User: The target is an FeS cluster biogenesis domain-containing protein from Bacillales.

Target sequence: MDQTVQKLIDWLDAHATTTIVIKKQELEDLDTVHFQLETVEYRTAEDTIDDYLDDALILRGSGNTLNADGELVPLPQHSYEIAVSGLRLDNLGEDNAELQTDRAKYALSIS

Starting minibinder: QSMLDRAVRIAMKGRDKAIIGLKDLNAKLGPESEEYAKKISEVLEEVESGKAKQFLYLVVKLVAEIKRLQQ

Structure prediction before any mutation:
Amino acid sequence: MDQTVQKLIDWLDAHATTTIVIKKQELEDLDTVHFQLETVEYRTAEDTIDDYLDDALILRGSGNTLNADGELVPLPQHSYEIAVSGLRLDNLGEDNAELQTDRAKYALSIS
Amino acid sequence: QSMLDRAVRIAMKGRDKAIIGLKDLNAKLGPESEEYAKKISEVLEEVESGKAKQFLYLVVKLVAEIKRLQQ
């Protein structure tokens, strides 16, 4: 497992049982999730036969996303995945993290 | 119905996966699934056209519409 991915896992583990606000920017699209984090696990695509899976961190817990009116609505699954291909940590503070992957930029903060 | 559940799980993984997974699902749907295919195609059009500003919320809405159609 890549050292950068391990640093992100350690940060997430240190904030287990909190609500993390996840802002994902992909091109001009911004998703905001409020995720009540319970655990984090690492999944490698090499361990699966599913063509749609990437190496990812799987955040287990419960989450809500903002709708167009600024209201929180529940996610349909008890997980949130961060694909880690090309992971770079721009900032890793005690209460916030800024990171990039090949696909997106993420800003994580403690709620 | 398991195909629809799988497609939703794939879509939740991100925009690129959603485009691939939902297109694959629509290609496999038979004529009896036309209403589901229409709802899925509407989401695909929004994502591909660049109109999707809250991609994850679109997936939540798609799930809600599929559940309504199953009633």
């Amino acid at each position: 497992m890549d050292q950068t991915v391990q640093k992100l896992i350690d940060w997430l583990d240190a904030h287990a049982t909190t609500t993390i606000v996840i802002k994902k920017q992909e091109l001009e699209d911004l998703d905001t999730v409020h995720f009540q984090l319970e655990t984090v696990e690492y999944r490698t695509a090499e361990d699966t036969i599913d063509d749609y899976l990437d190496d990812a961190l799987i955040l287990r817990g419960s989450g809500n996303t903002l709708n167009a009116d600024g209201e929180l609505v529940p996610l349909p699954q008890h997980s949130y995945e961060i694909a880690v291909s090309g992971l770079r940590l721009d900032n890793l503070g005690e209460d916030n993290a800024e990171l990039q992957t090949d696909r997106a930029k993420y800003a994580l903060s403690i709620s | 119905q398991s195909m629809l559940d799988r497609a939703v799980r794939i879509a939740m993984k991100g925009r690129d996966k959603a485009i691939i997974g939902l297109k694959d699902l629509n290609a496999k749907l038979g004529p009896e699934s036309e209403e589901y295919a229409k709802k899925i195609s509407e989401v695909l059009e929004e994502v591909e056209s660049g109109k999707a500003k809250q991609f994850l919320y679109l997936v939540v809405k798609l799930v809600a519409e599929i559940k309504r159609l199953q009633q």

Model: All structures and effects on binding here are computed predictions, plausible but not measured.

User: What comes of changing the binder's R to D at position 15 and Y to F at position 57?

Model: R15 grazes target E26, L27 and D29, while Y57 rests on target N67 and V73. The design ranks lower than the start, our initial reference. It has no reliable pose. Aspartate may be repelled by that acidic patch, but the two edits cannot be separated.

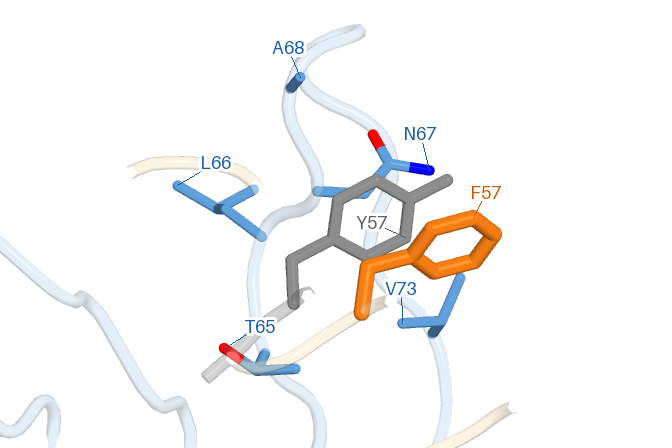
Y to F at position 57 near target N67 and V73, with the old side chain gray, the new one orange and target residues blue. Each close-up shows one of several predicted models, with close polar atoms joined by dashes; the discussion ignores those that don't recur across predictions.

User: What about Q to I at position 54?

Model: This loop glutamine hydrogen-bonds to the target backbone at L66, N67 and A68. The design is predicted to bind more weakly. Its placement is uncertain, possibly because isoleucine's side chain cannot make those bonds.

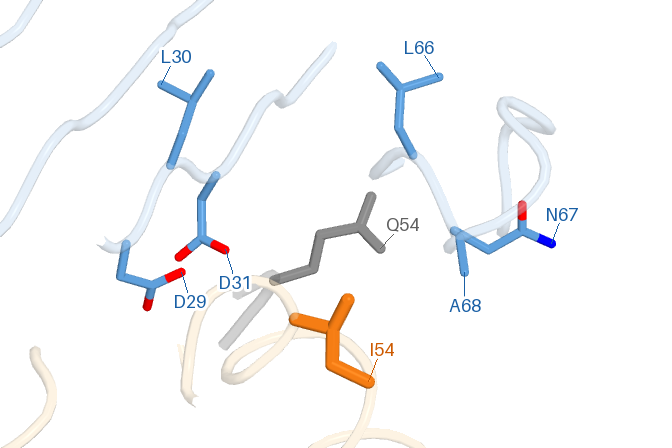
Q to I at position 54, overlaid on the reference pose near target L66, N67 and A68.

User: And R to L at position 9 with K to M at position 17?

Model: R9 lies against target Q77, and K17 touches target Y52 and forms a salt bridge with D54. A weaker binder is expected. No dependable pose emerges; losing the bridge may contribute, though either edit could be responsible.

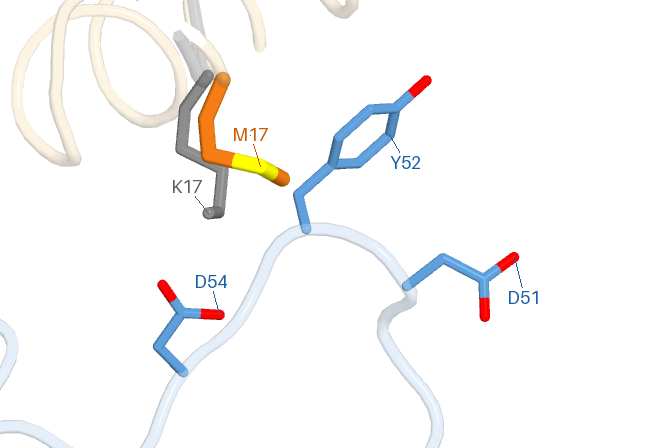
K to M at position 17, overlaid on the reference pose near target Y52 and D54.

User: How about R to P at position 6 and I to F at position 20?

Model: R6 brushes target D50, and I20 has no consistent partner. This design ranks lower. Its contacts are unresolved, but proline could disrupt the first helix, or phenylalanine could crowd the second.

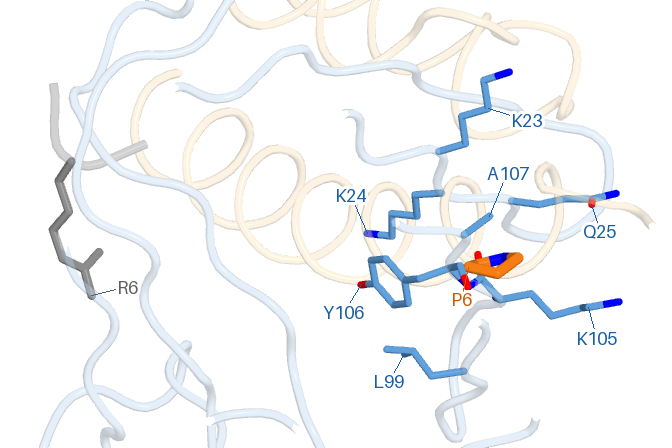
R to P at position 6, overlaid on the reference pose, with target K24, Q25 and Y106.

User: What does F to H at position 55 do?

Model: F55, in the fourth helix, hydrogen-bonds through its backbone to target D31. The variant is predicted to bind more weakly. It finds no settled position, so perhaps the hydrophobic ring helps hold that backbone in place.

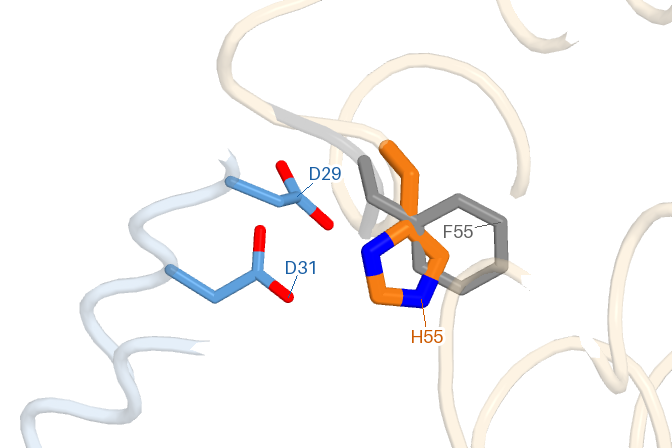
F to H at position 55 beside target D29 and D31.

User: And L to N at position 56 with V to I at position 63?

Model: L56 sits against target D31, T65 and L75, with a backbone bond to D31, and V63 meets target P76. The pair ranks lower. The pose is unreliable; polar asparagine may suit target L75 poorly, but its effect is not isolated.

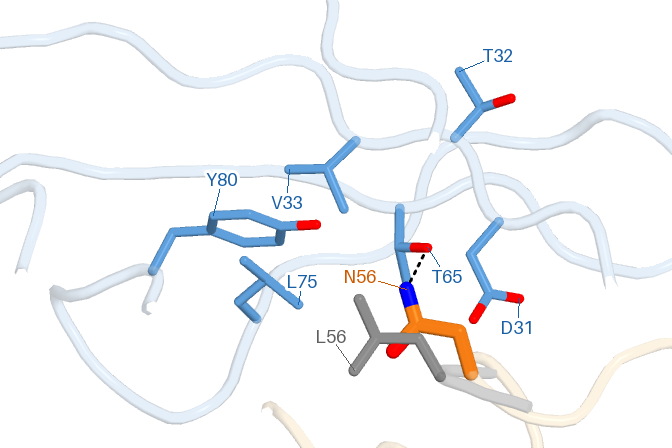
L to N at position 56 among target D31, T65 and L75.

User: What about R to K at position 6 and I to W at position 10?

Model: R6 only skims target D50, while I10 leans on target Y52. This is expected to be a weaker binder. No clear arrangement is predicted. Tryptophan may be too bulky, although the lysine could also matter.

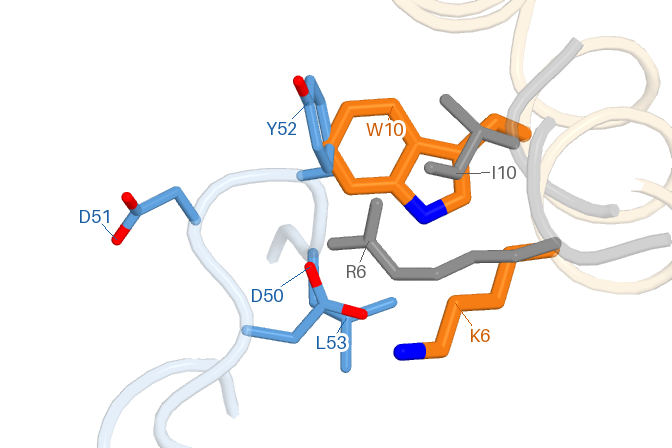
R to K at position 6 and I to W at position 10, overlaid on the reference pose near target D50 and Y52.

User: How does Q to T at position 54 fare?

Model: Q54 bonds to the target backbone from L66 to A68. The design ranks lower, leaving the start as the reference. Its pose is uncertain; threonine is polar but may be too short to replace those bonds.

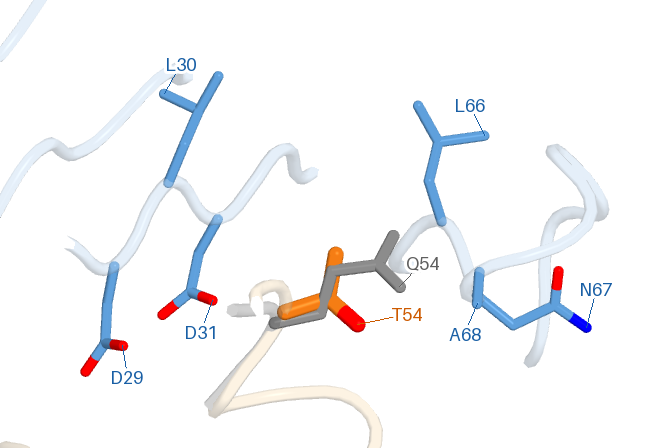
Q to T at position 54 near target L66, N67 and A68.

User: What about K to L at position 13 with Q to I at position 54?

Model: K13, in the first helix, pairs with target E81 but lies near the positive R43. Q54 holds the target's L66 to A68 backbone. The design is predicted to bind far more tightly and becomes the reference.

L13 nestles against target L53 and A83. I54 contacts target N67 and A68, and its backbone bonds to D29. Binder V8 also gains target P76 and Q77, while V63 loses P76. Since the position 54 edit alone ranks lower, leucine probably drives the gain, replacing charge repulsion with hydrophobic packing.

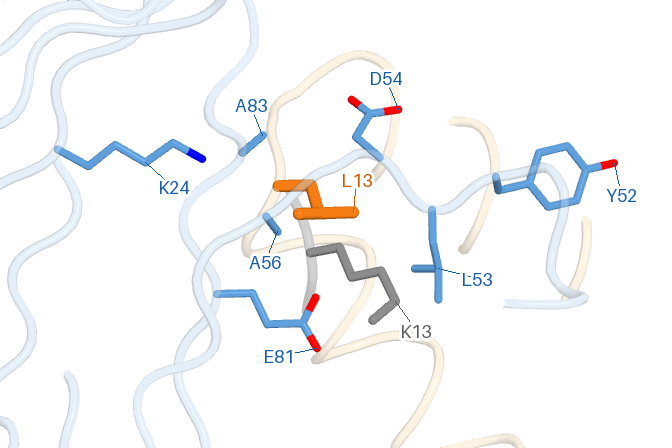
K to L at position 13 among target L53, E81 and A83.

User: And A to Q at position 11 with F to H at position 55?

Model: A11 grazes target K24. F55 now rests on target D29, with backbone bonds to D29 and D31. A much weaker binder is expected. No trustworthy pose appears, echoing the earlier histidine design, though glutamine may add crowding.

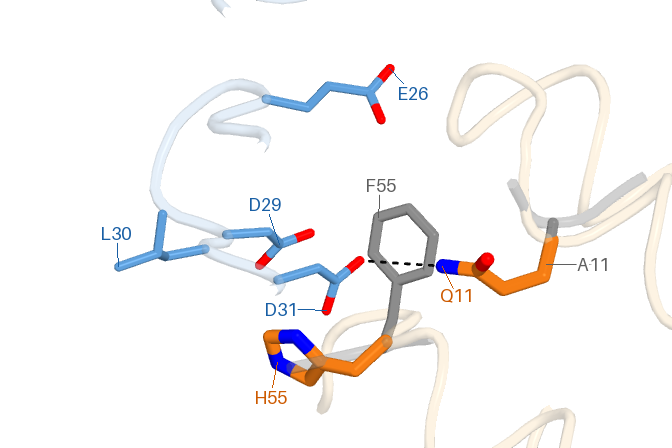
A to Q at position 11 and F to H at position 55, with target E26, D29 and D31.

User: What does K to H at position 53 do?

Model: This loop lysine forms a salt bridge with target E28 and a backbone bond with L30. The design ranks far lower. H53 keeps the L30 bond and reaches E28's backbone, but the bridge disappears, and binder I54 loses target D29 and N67. Mostly neutral histidine seems a poor partner for this acidic loop.

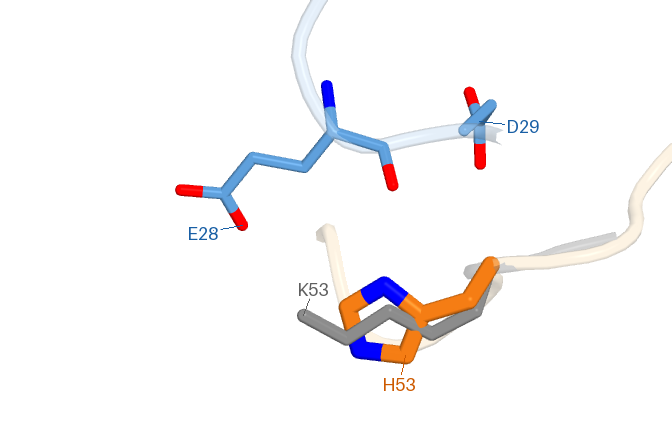
K to H at position 53 beside target E28 and D29.

User: How about K to W at position 67?

Model: K67, in the fourth helix, scarcely reaches target P76. The variant is predicted to bind much more weakly. It lacks a reliable pose, and that slight contact does not explain why.

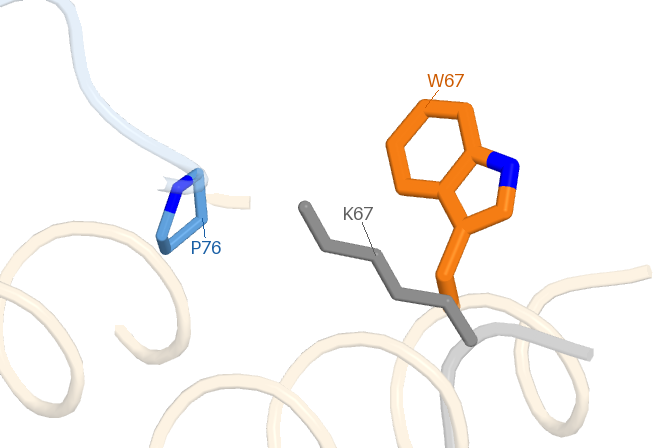
K to W at position 67 near target P76.

User: And R to S at position 6 with D to A at position 16?

Model: R6 now forms a salt bridge with target D50 and touches Y52. D16 pairs with target R103, despite the nearby negative E26. This design ranks far lower. S6 has no stable contact, and A16 merely brushes target E26. Losing both bridges is the likely cause, with each one's share unknown.

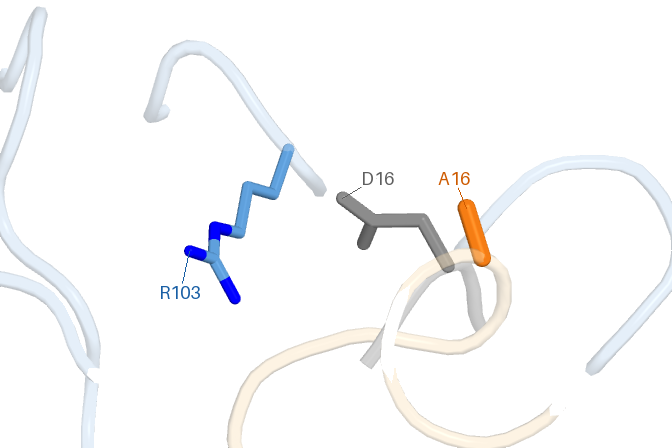
D to A at position 16 near target R103.

User: What comes of D to V at position 5?

Model: D5, in the first helix, lightly touches target P76 and Q77. The design is expected to be a stronger binder and becomes the reference. V5 settles against target Q77, suggesting that a small nonpolar group suits this edge better than a charge.

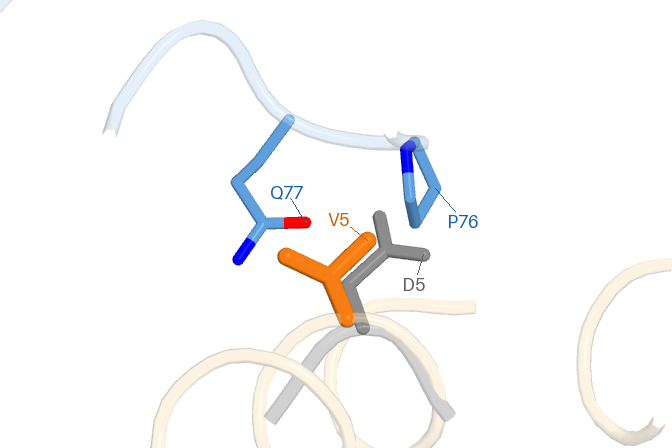
D to V at position 5 beside target P76 and Q77.

User: How does K to H at position 53 fare on this reference?

Model: K53 still pairs with target E28 and bonds to L30's backbone. The design is again predicted to bind far more weakly. H53 retains only the backbone bond, which strengthens the case for the salt bridge.

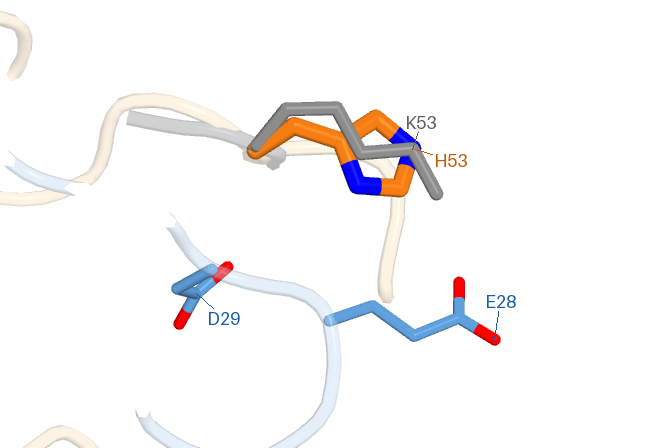
K to H at position 53 near target E28 and D29.

User: What about M to Q at position 12?

Model: M12 lies against target L75 and Y80, its backbone bonded to K24. The result ranks much lower. Q12 keeps target K24 and Y80 and adds a bond to E81's backbone, but loses L75. The polar bond apparently cannot repay the lost hydrophobic contact.

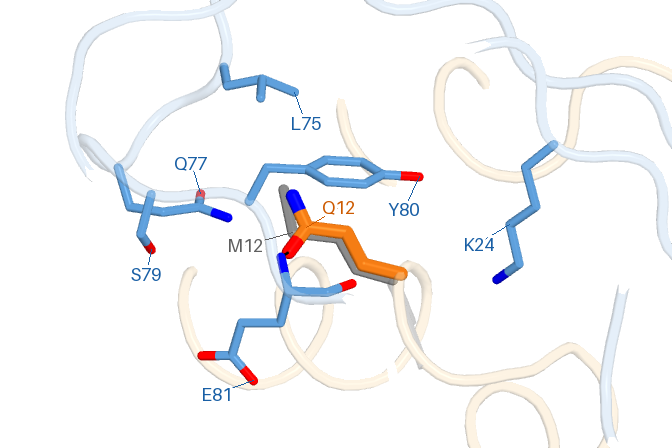
M to Q at position 12 among target K24, L75, Y80 and E81.

User: And I to L at position 10?

Model: I10 sits against target Y52. The design is predicted to bind more tightly and becomes the reference. L10 keeps that contact, and binder L13 gains target E81, although binder V5 loses Q77 and binder R6 and D24 lose Y52. Leucine may favor the helix; the contacts alone give no clear explanation.

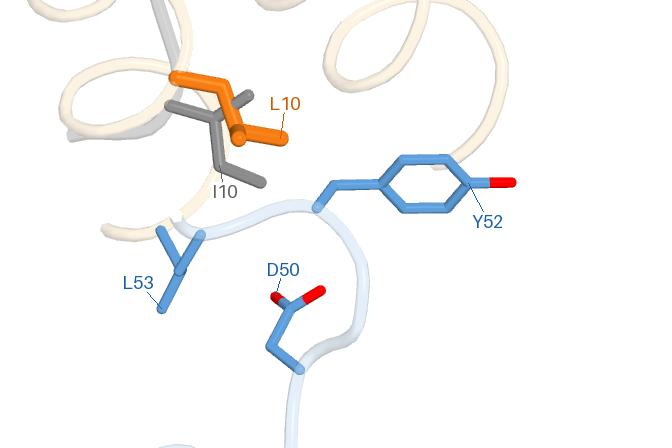
I to L at position 10 near target D50, Y52 and L53.

User: What does L to Y at position 13 do?

Model: L13 contacts target L53, E81 and A83, with a backbone bond to K24. The design ranks about the same, so the reference keeps leucine. Y13 preserves those contacts, touches target D54 and hydrogen-bonds to R43 and E81. Binder I54 loses target D29 and N67, perhaps offsetting the gains.

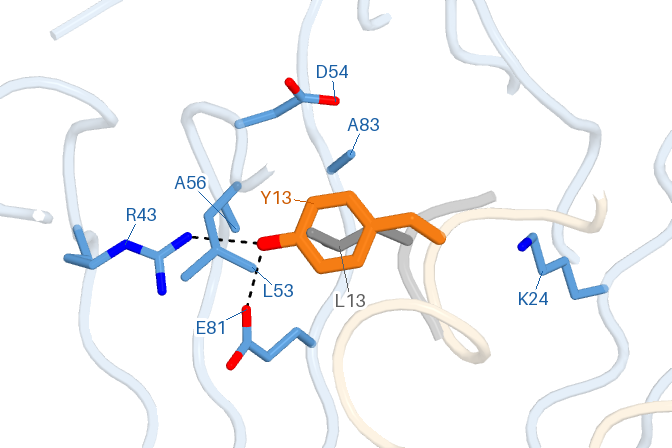
L to Y at position 13 among target R43, L53, E81 and A83.

User: How about I to V at position 54?

Model: I54 covers target N67 and A68, and its backbone bonds to D29. This is expected to be a weaker binder. V54 keeps only N67, and binder F55 also loses its bond to target D29. Valine is probably too small to seat the loop as well.

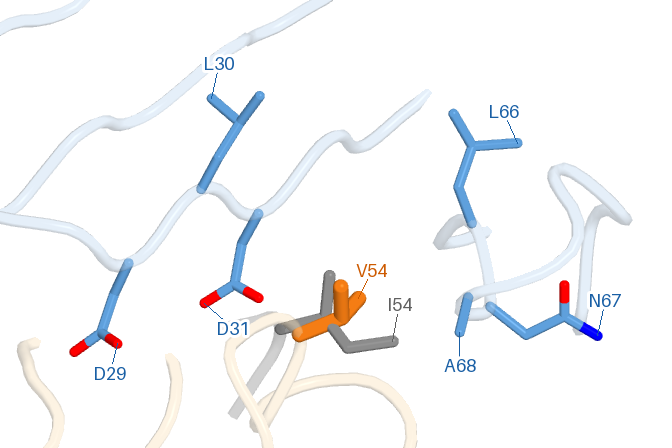
I to V at position 54 near target D29, N67 and A68.

User: Which design ranks highest overall?

Model: The best carries D to V at position 5, I to L at position 10, K to L at position 13 and Q to I at position 54. It is predicted to bind far more tightly than the start, with a confidently modelled interface.

Its sequence: QSMLVRAVRLAMLGRDKAIIGLKDLNAKLGPESEEYAKKISEVLEEVESGKAKIFLYLVVKLVAEIKRLQQ

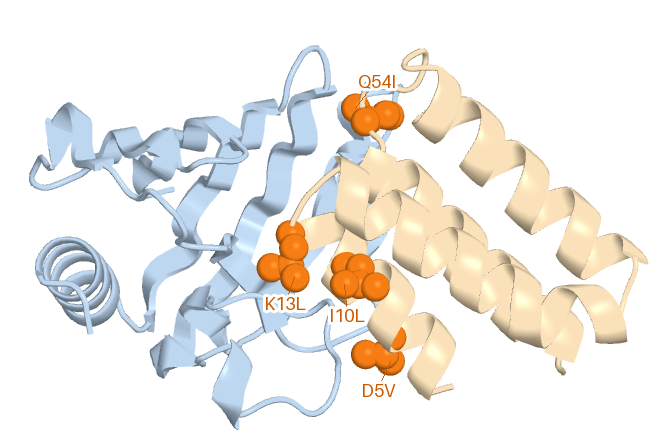
The final complex, with the target pale blue, the binder pale orange and side chains that differ from the start as orange spheres.

User: What does this target want from a binder?

Model: The predictions favor a hydrophobic face on the first helix: valine at 5, leucine at 10 against target Y52, methionine at 12 against target L75 and Y80, and leucine or tyrosine at 13 against target L53 and A83.

They also favor salt bridges from binder K53 to target E28 and, judged only together, from binder R6 and D16 to target D50 and R103. Binder positions 53 to 56 make backbone bonds along target D29 to D31, with phenylalanine preferred at 55. Isoleucine suits 54 when L13 is present.

The predictions argue against lysine at 13, glutamine at 12, histidine at 53 or 55, short side chains at 54 and tryptophan at 67.